**Scientist:** The target is RelE, the mRNA-degrading endonuclease of the RelBE toxin-antitoxin system from Pseudomonadota. Its sequence is: MQTVVELPTFIRQAEAIFSPEERTALIDYLAAHPMLGDEIPGAGGVRKLRFAASGRGKRGGARVIYYWYSEDAPIYALLVYAKNVRTDLSPAEKKTVAAIAKAIKQHQRSK

The starting design is a helical minibinder of 88 residues: DKEHDRLIERLFELLEEARKAVKAGDKKRFNIAYDEFFATFKALLEDPELSDTRRSIVRLAGDMMLILHSTLVGRNKKVEDKIYKFYN

Co-folded model of the target and the binder:
Amino acid sequence: MQTVVELPTFIRQAEAIFSPEERTALIDYLAAHPMLGDEIPGAGGVRKLRFAASGRGKRGGARVIYYWYSEDAPIYALLVYAKNVRTDLSPAEKKTVAAIAKAIKQHQRSK
Amino acid sequence: DKEHDRLIERLFELLEEARKAVKAGDKKRFNIAYDEFFATFKALLEDPELSDTRRSIVRLAGDMMLILHSTLVGRNKKVEDKIYKFYN
């Protein structure tokens, strides 16, 4: 079972979008299927996926940005936002999430 | 928006400097990077024109700086509260 670590920013965004049950469903889905998200080119292993919570219909979809680099490390949930808020990260934003992924990986190795 | 992106890039340069300071155990170097980071972080999040996506990215940088700070000097609730003040 892979652990999902939710960063404080992700938690606040998820609480604004999802009920507690929907948030649990998202975390469970991510823990079971970390490889299903598309790698963001140039972002150092950061991935995006679309999640639609059961019982909300298709309008309840969200885009989830997360970092996963091995089955021996936690999955890091970084950002989530409603699907109609943003479609893709800009080149500058991709550079930024790549820097975050690097910091996470280096922090984990220093433990 | 181009100024916002420049300042966000600066935040992540300062995160990298802070990370190097933590790896070296260099508290003085860390504090220099942290002070400029916090000033820039605060200026961005107080700007009402900062986009929601950029706002989220800036807060994520704050999350990472808190991890680095706690790694170097241990958890400090006053430092956490100063950062989290801007997450509402």

Where on RelE does it sit?

**Colleague:** Across two target helices, one bearing Pro8, Thr9, Arg12 and Gln13, the other running from about Ala92 to His107. RelE's strand residues Leu78 and Leu79 and loop residues such as Leu7 and Arg86 complete the site. All the structures and outcomes here are computed, and none has been checked by experiment.

**Scientist:** What does A43K do, in the binder's second helix?

**Colleague:** It is predicted to be neutral. Neither alanine nor lysine makes lasting contact with RelE from here. The binder shifts and trades contacts, with its Arg19 reaching the target's Lys102 and its Leu60 leaving the target's Leu7, among others, but there is no net gain. The start remains the working design, the one on which the next mutation is made.

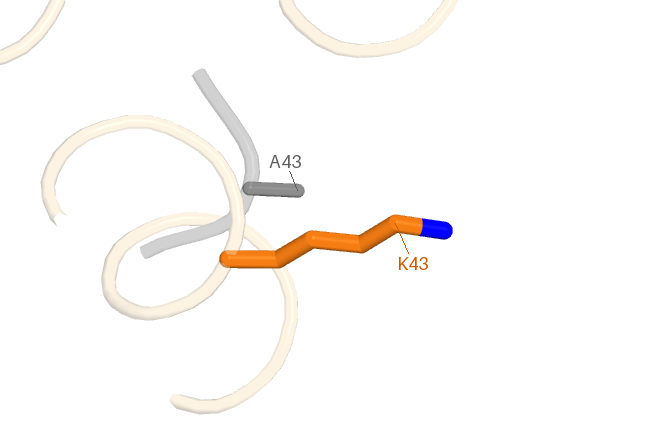
The binder's A43K mutation, with the old side chain in gray and the new in orange; target residues, blue in close-ups, are too distant to appear. These views use one predicted model apiece and draw its polar contacts as dashes; the description keeps to bonds found in a majority of the models.

**Scientist:** And I32K, in the same helix?

**Colleague:** That design comes out level in the prediction. Binder position 32 has no persistent contact with the target before or after, which probably explains why it tolerates a charge. The mutation is not kept.

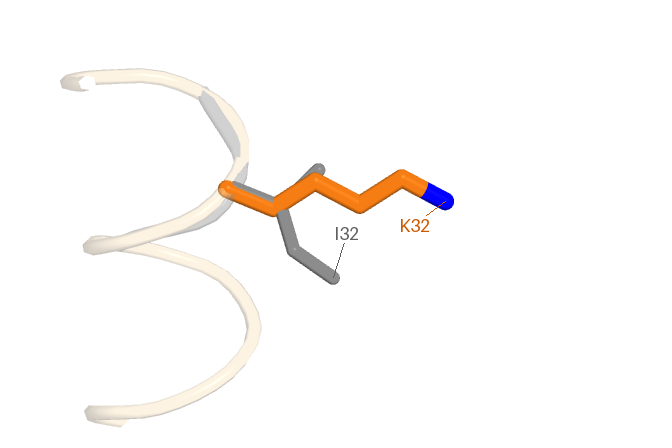
I32K, with the old binder overlaid on the new pose and no target residue near enough to show.

**Scientist:** How about D63L, in the third helix?

**Colleague:** It is predicted to bind far worse. The binder's Asp63 rests against RelE's Pro8 and hydrogen bonds to both the backbone and side chain of Thr9. Those residues begin a helix, where exposed backbone NH groups suit a carboxylate. Leucine is similar in size but cannot accept these bonds, a likely reason why the model finds no reliable placement for this design.

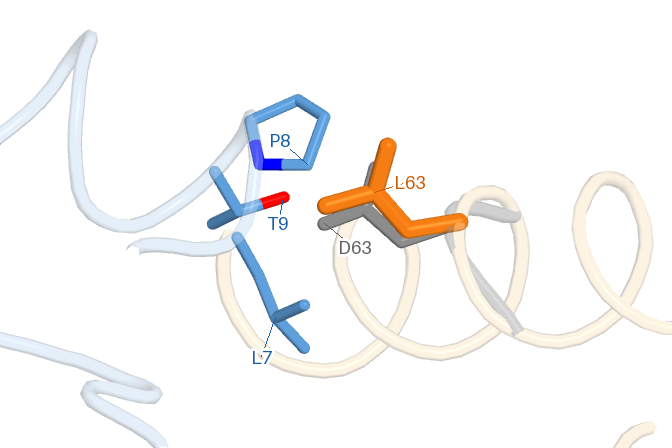
D63L overlaid on the earlier design's pose, beside target residues Leu7, Pro8 and Thr9.

**Scientist:** What happens with I57V?

**Colleague:** It comes out behind in the prediction. Ile57, on the binder's third helix, lies against Glu93 and Thr96 of the target. Valine is one carbon shorter and may fill that space less well, but the modelled complex is too uncertain to say which contacts change.

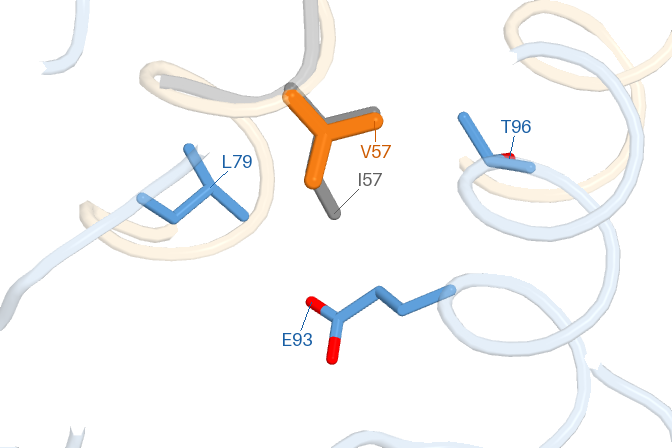
I57V with target residues Leu79, Glu93 and Thr96.

**Scientist:** And L60H, a turn further along?

**Colleague:** By the model, that design is far less likely to bind. The binder's Leu60 nestles among RelE's Leu7, Leu78, Leu79 and Ile100, while its backbone hydrogen bonds to Thr9. With histidine, no dependable binding arrangement emerges. Presumably this hydrophobic patch offers a polar ring nothing in return for the water it gives up.

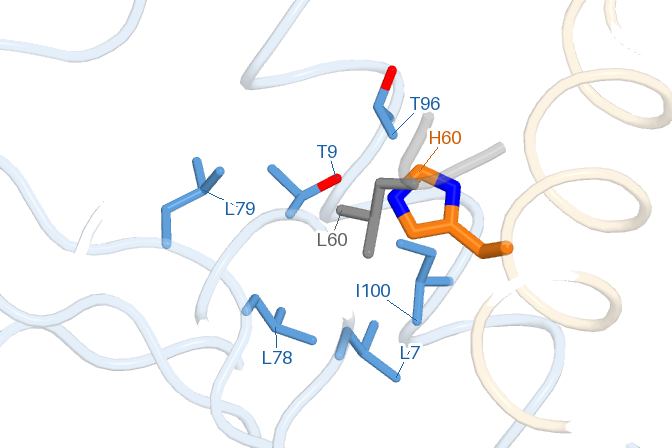
L60H among target residues including Leu7, Leu78, Leu79 and Ile100.

**Scientist:** What about R19Q, in the first helix?

**Colleague:** The mutation is predicted to be neutral. The binder's Arg19 touches and hydrogen bonds to the target's Gln106, and glutamine does both as well. In this setting a long polar side chain seems to be enough, charged or not. The working design is still the start.

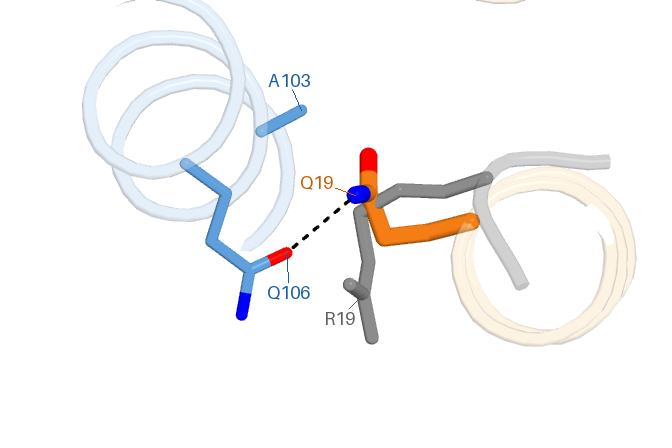
R19Q beside target residues Ala103 and Gln106.

**Scientist:** How does S56T fare, in the third helix?

**Colleague:** It comes out far ahead in the prediction and becomes the working design. The binder's Ser56 hydrogen bonds to RelE's Gln13, whereas Thr56 only grazes Thr9, Gln13, Leu79 and Glu93. Elsewhere, binder Arg19 gains contact with the target's Lys102 and a backbone hydrogen bond with Gln106, and binder Ile57 exchanges the target's Thr96 for Ala92. The binder's Phe12 loses contact with RelE's Ile100, and its Arg59 loses a backbone bond with Thr9.

These exchanges don't readily explain so large a gain. Threonine's extra methyl group may help seat the helix, but that is an inference.

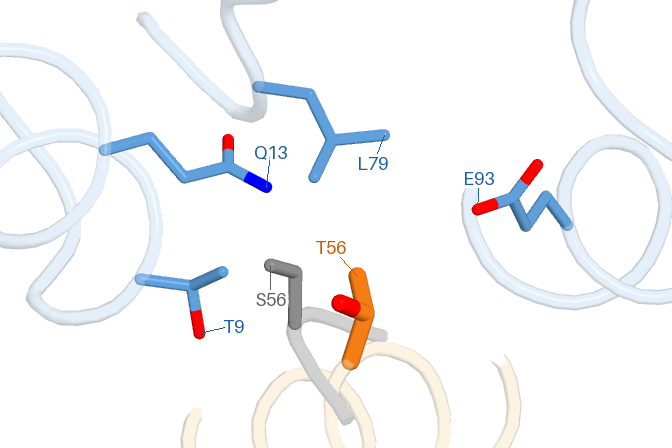
S56T with target residues Thr9, Gln13, Leu79 and Glu93.

**Scientist:** With Thr56 in place, what does D63M do?

**Colleague:** It is predicted to be strongly deleterious. In the working design, Asp63 lies against the target's Leu7 and Pro8 and retains its hydrogen bonds to Thr9. Methionine is flexible, but its sulfur is a poor substitute for a carboxylate as an acceptor. That may be why the binder no longer has a trustworthy position on RelE.

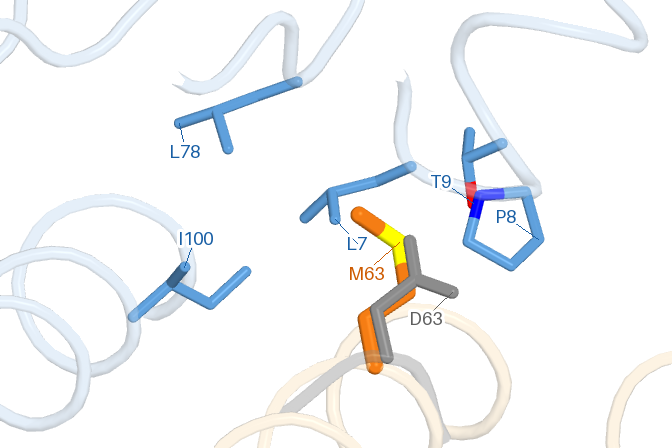
D63M with target residues Leu7, Pro8, Thr9, Leu78 and Ile100.

**Scientist:** And L60D?

**Colleague:** This design falls far behind in the prediction. Binder Leu60 now contacts RelE's Thr9, Leu79, Thr96 and Ile100, and with aspartate the model cannot place the binder convincingly. Burying a charge against that largely nonpolar surface should be costly. Together with the histidine result, it suggests that the position needs a hydrophobic side chain.

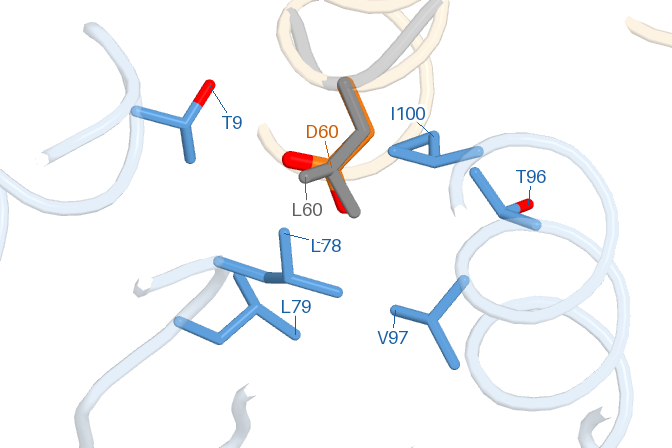
L60D overlaid on the earlier design's pose, with target residues including Leu78, Leu79, Val97 and Ile100.

**Scientist:** What about its neighbour, with R59G?

**Colleague:** The design is much less likely to bind, by the model. The binder's Arg59 lies against the target's Arg12, despite their like charges. Glycine gives that up and makes a backbone hydrogen bond with RelE's Thr9. Further away, binder Arg19 loses its hydrogen bonds with Gln106, and binder Asp63 comes off Pro8. Glycine favors helices poorly, so a looser third helix could account for these scattered losses.

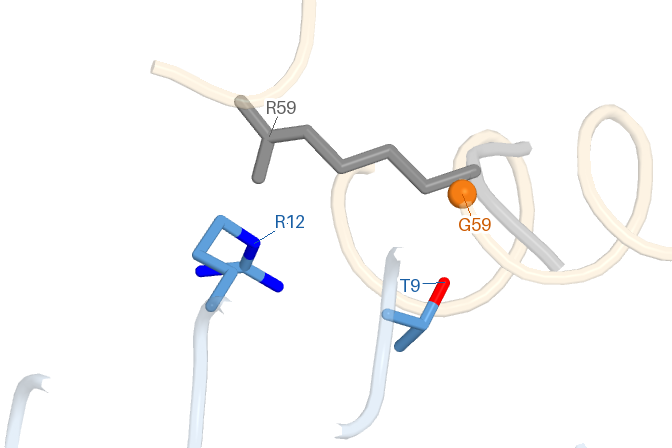
R59G beside target residues Thr9 and Arg12.

**Scientist:** How does D63Y turn out?

**Colleague:** It is predicted to bind far worse, and the complex is left without a well-defined arrangement. Tyrosine has a hydroxyl, but at the end of a bulky ring, probably too far out to reproduce Asp63's bonds with the target's Thr9. Leucine, methionine and tyrosine all point to a need for a compact acceptor at the start of that target helix.

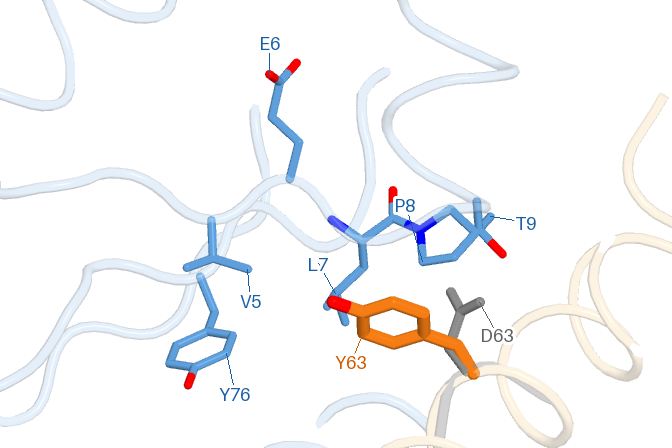
D63Y overlaid on the earlier design's pose, with target residues Val5 through Thr9 and Tyr76.

**Scientist:** What does I57V do now that it sits next to Thr56?

**Colleague:** It is again predicted to be deleterious. This time the valine can be placed, and it touches RelE's Ala92 and Glu93 just as isoleucine does. The contacts therefore don't explain the drop, though a less snug fit would agree with both valine designs. Ile57 stays.

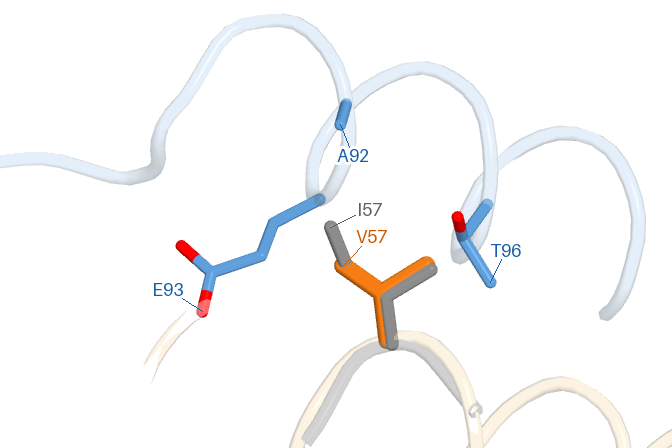
I57V with target residues Ala92, Glu93 and Thr96.

**Scientist:** And L68M, further along the third helix?

**Colleague:** That comes out far behind in the prediction. The binder's Leu68 sits against the target's Ala103, while methionine only brushes Ala103 and Gln106. Binder Val22 and Tyr87 pick up contacts with RelE's Gln106 and Arg12, respectively, but binder Arg19 loses a hydrogen bond to Gln106 and binder Arg59 leaves Arg12. Branched leucine may brace this end of the interface better than a flexible chain can.

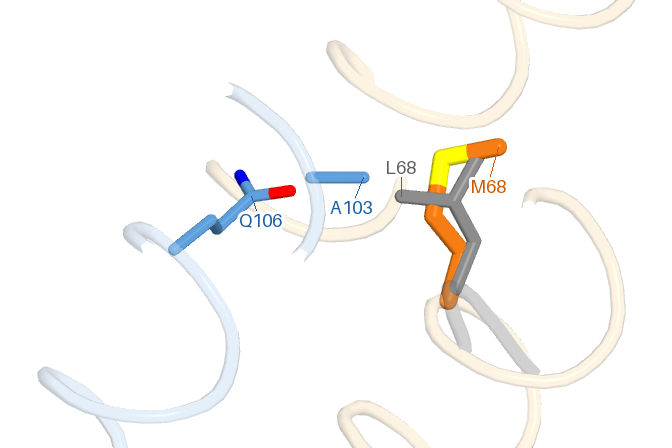
L68M beside target residues Ala103 and Gln106.

**Scientist:** Back in the first helix, what about R19A?

**Colleague:** By the model, it makes binding far less likely. Arg19 runs alongside RelE's Lys102 and hydrogen bonds with Gln106. Alanine touches the target's Ala103 and Gln106 but makes no such bonds. It does remove a close pairing of positive charges, and binder Glu16 gains a salt bridge with Lys102. Apparently that cannot offset the missing hydrogen bonds, along with the contacts lost by binder Leu60 and Met64 at the target's Thr96 and Ala99.

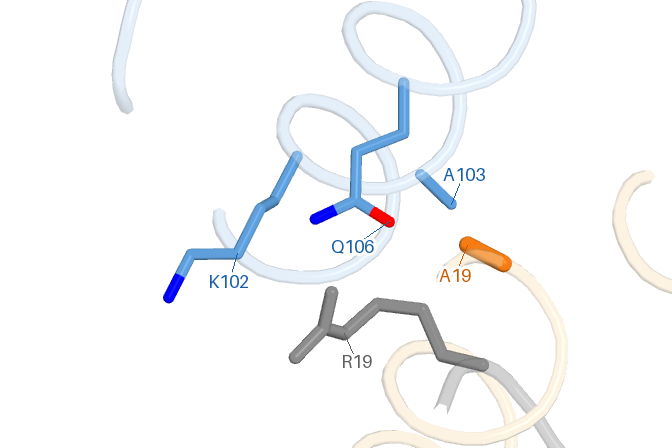
R19A with target residues Lys102, Ala103 and Gln106.

**Scientist:** And F12A, in the same helix?

**Colleague:** It is predicted to be beneficial, so the working design now carries S56T+F12A. The binder's Phe12 leans on RelE's Thr96, while alanine meets both Lys95 and Thr96, and the binder shifts its position. Its Asp5 and Ile8 reach the target's Ala92, and Ile8 adds a backbone hydrogen bond with Thr96. In exchange, binder Ile57, Arg59 and Leu60 lose contact with Ala92, Arg12 and Thr96, respectively.

A plausible reading is that the large ring holds the first helix away from RelE, and a methyl group lets more of that helix settle onto it.

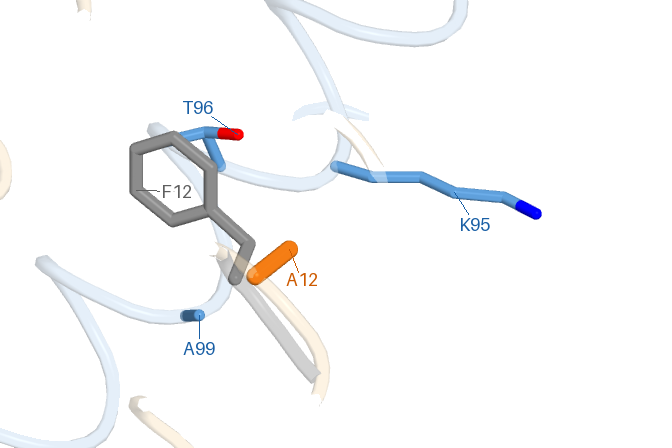
F12A, with the old binder overlaid on the new pose, beside target residues Lys95, Thr96 and Ala99.

**Scientist:** What does I8V do on that background?

**Colleague:** The design is predicted to bind about as well. Valine preserves the contact with the target's Ala92 and the backbone bond with Thr96, and also touches Glu93. Salt bridges are traded: binder Glu13 and Arg54 pair with RelE's Lys95 and Glu93, while binder Glu16 parts from Lys102. Either branched side chain appears to serve, and the working design keeps Ile8.

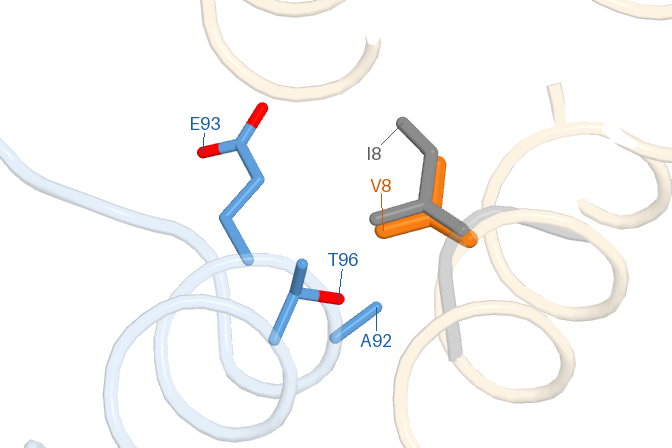
I8V with target residues Ala92, Glu93 and Thr96.

**Scientist:** How about N88Q, at the binder's C terminus?

**Colleague:** It comes out even in the prediction and is not carried forward. Both amides merely skim the target's Arg12, so the added length probably matters little. Binder Arg54 gains a hydrogen bond to RelE's Ser90 and a salt bridge with Glu93, without any evident benefit.

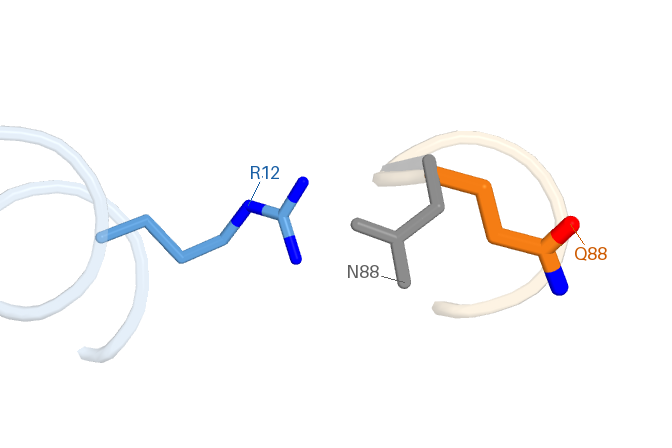
N88Q beside target residue Arg12.

**Scientist:** And R19Q, with Thr56 and Ala12 present?

**Colleague:** Here it is predicted to bind worse. Arg19 lies across the target's Lys102, Ala103 and Gln106 and hydrogen bonds with Gln106. Glutamine still touches Ala103 and Gln106, but the bonds are gone. Binder Glu16 also loses its salt bridge with Lys102, although binder Glu13 gains one with Lys95.

In the starting design, the same mutation keeps the hydrogen bond and is neutral. Taken with the alanine result, this suggests that bonding to Gln106 is what counts, and that glutamine manages it only in some settings.

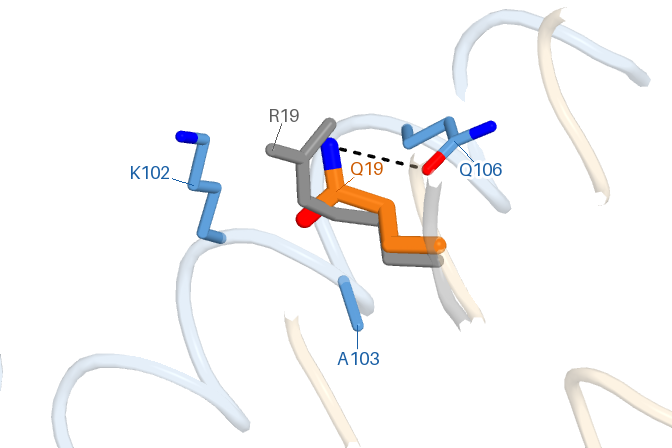
R19Q with target residues Lys102, Ala103 and Gln106.

**Scientist:** Which design is best overall?

**Colleague:** The one with S56T+F12A. It is predicted to bind far better than the start, and its interface is modelled with confidence. Its sequence is: DKEHDRLIERLAELLEEARKAVKAGDKKRFNIAYDEFFATFKALLEDPELSDTRRTIVRLAGDMMLILHSTLVGRNKKVEDKIYKFYN

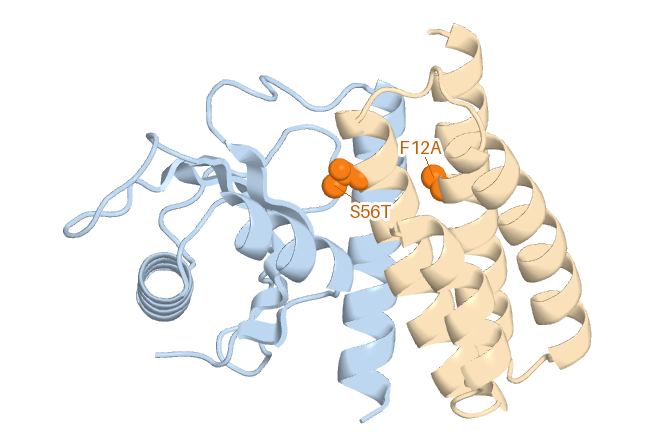
The whole final complex, with RelE in pale blue, the binder in pale orange and the side chains of binder Ala12 and Thr56 as orange spheres.

**Scientist:** So what does this target want from a binder?

**Colleague:** The predictions favor a third helix that combines a polar anchor with a hydrophobic one: Asp63 bonding to RelE's Thr9, and Leu60 filling the patch around Leu79 and Ile100. Along that binder helix, they prefer threonine to serine at 56, isoleucine to valine at 57, and leucine to methionine at 68. On the first helix, they favor a small alanine at 12, facing the target's Lys95 and Thr96, and a side chain at 19 that hydrogen bonds with Gln106, most dependably arginine.

Binder positions 8, 32, 43 and 88 tolerate the mutations tried. What the predictions argue against is a polar or charged residue at 60, a hydrophobic or aromatic one at 63, glycine at 59, and any replacement at 19 that gives up the bond to RelE's Gln106.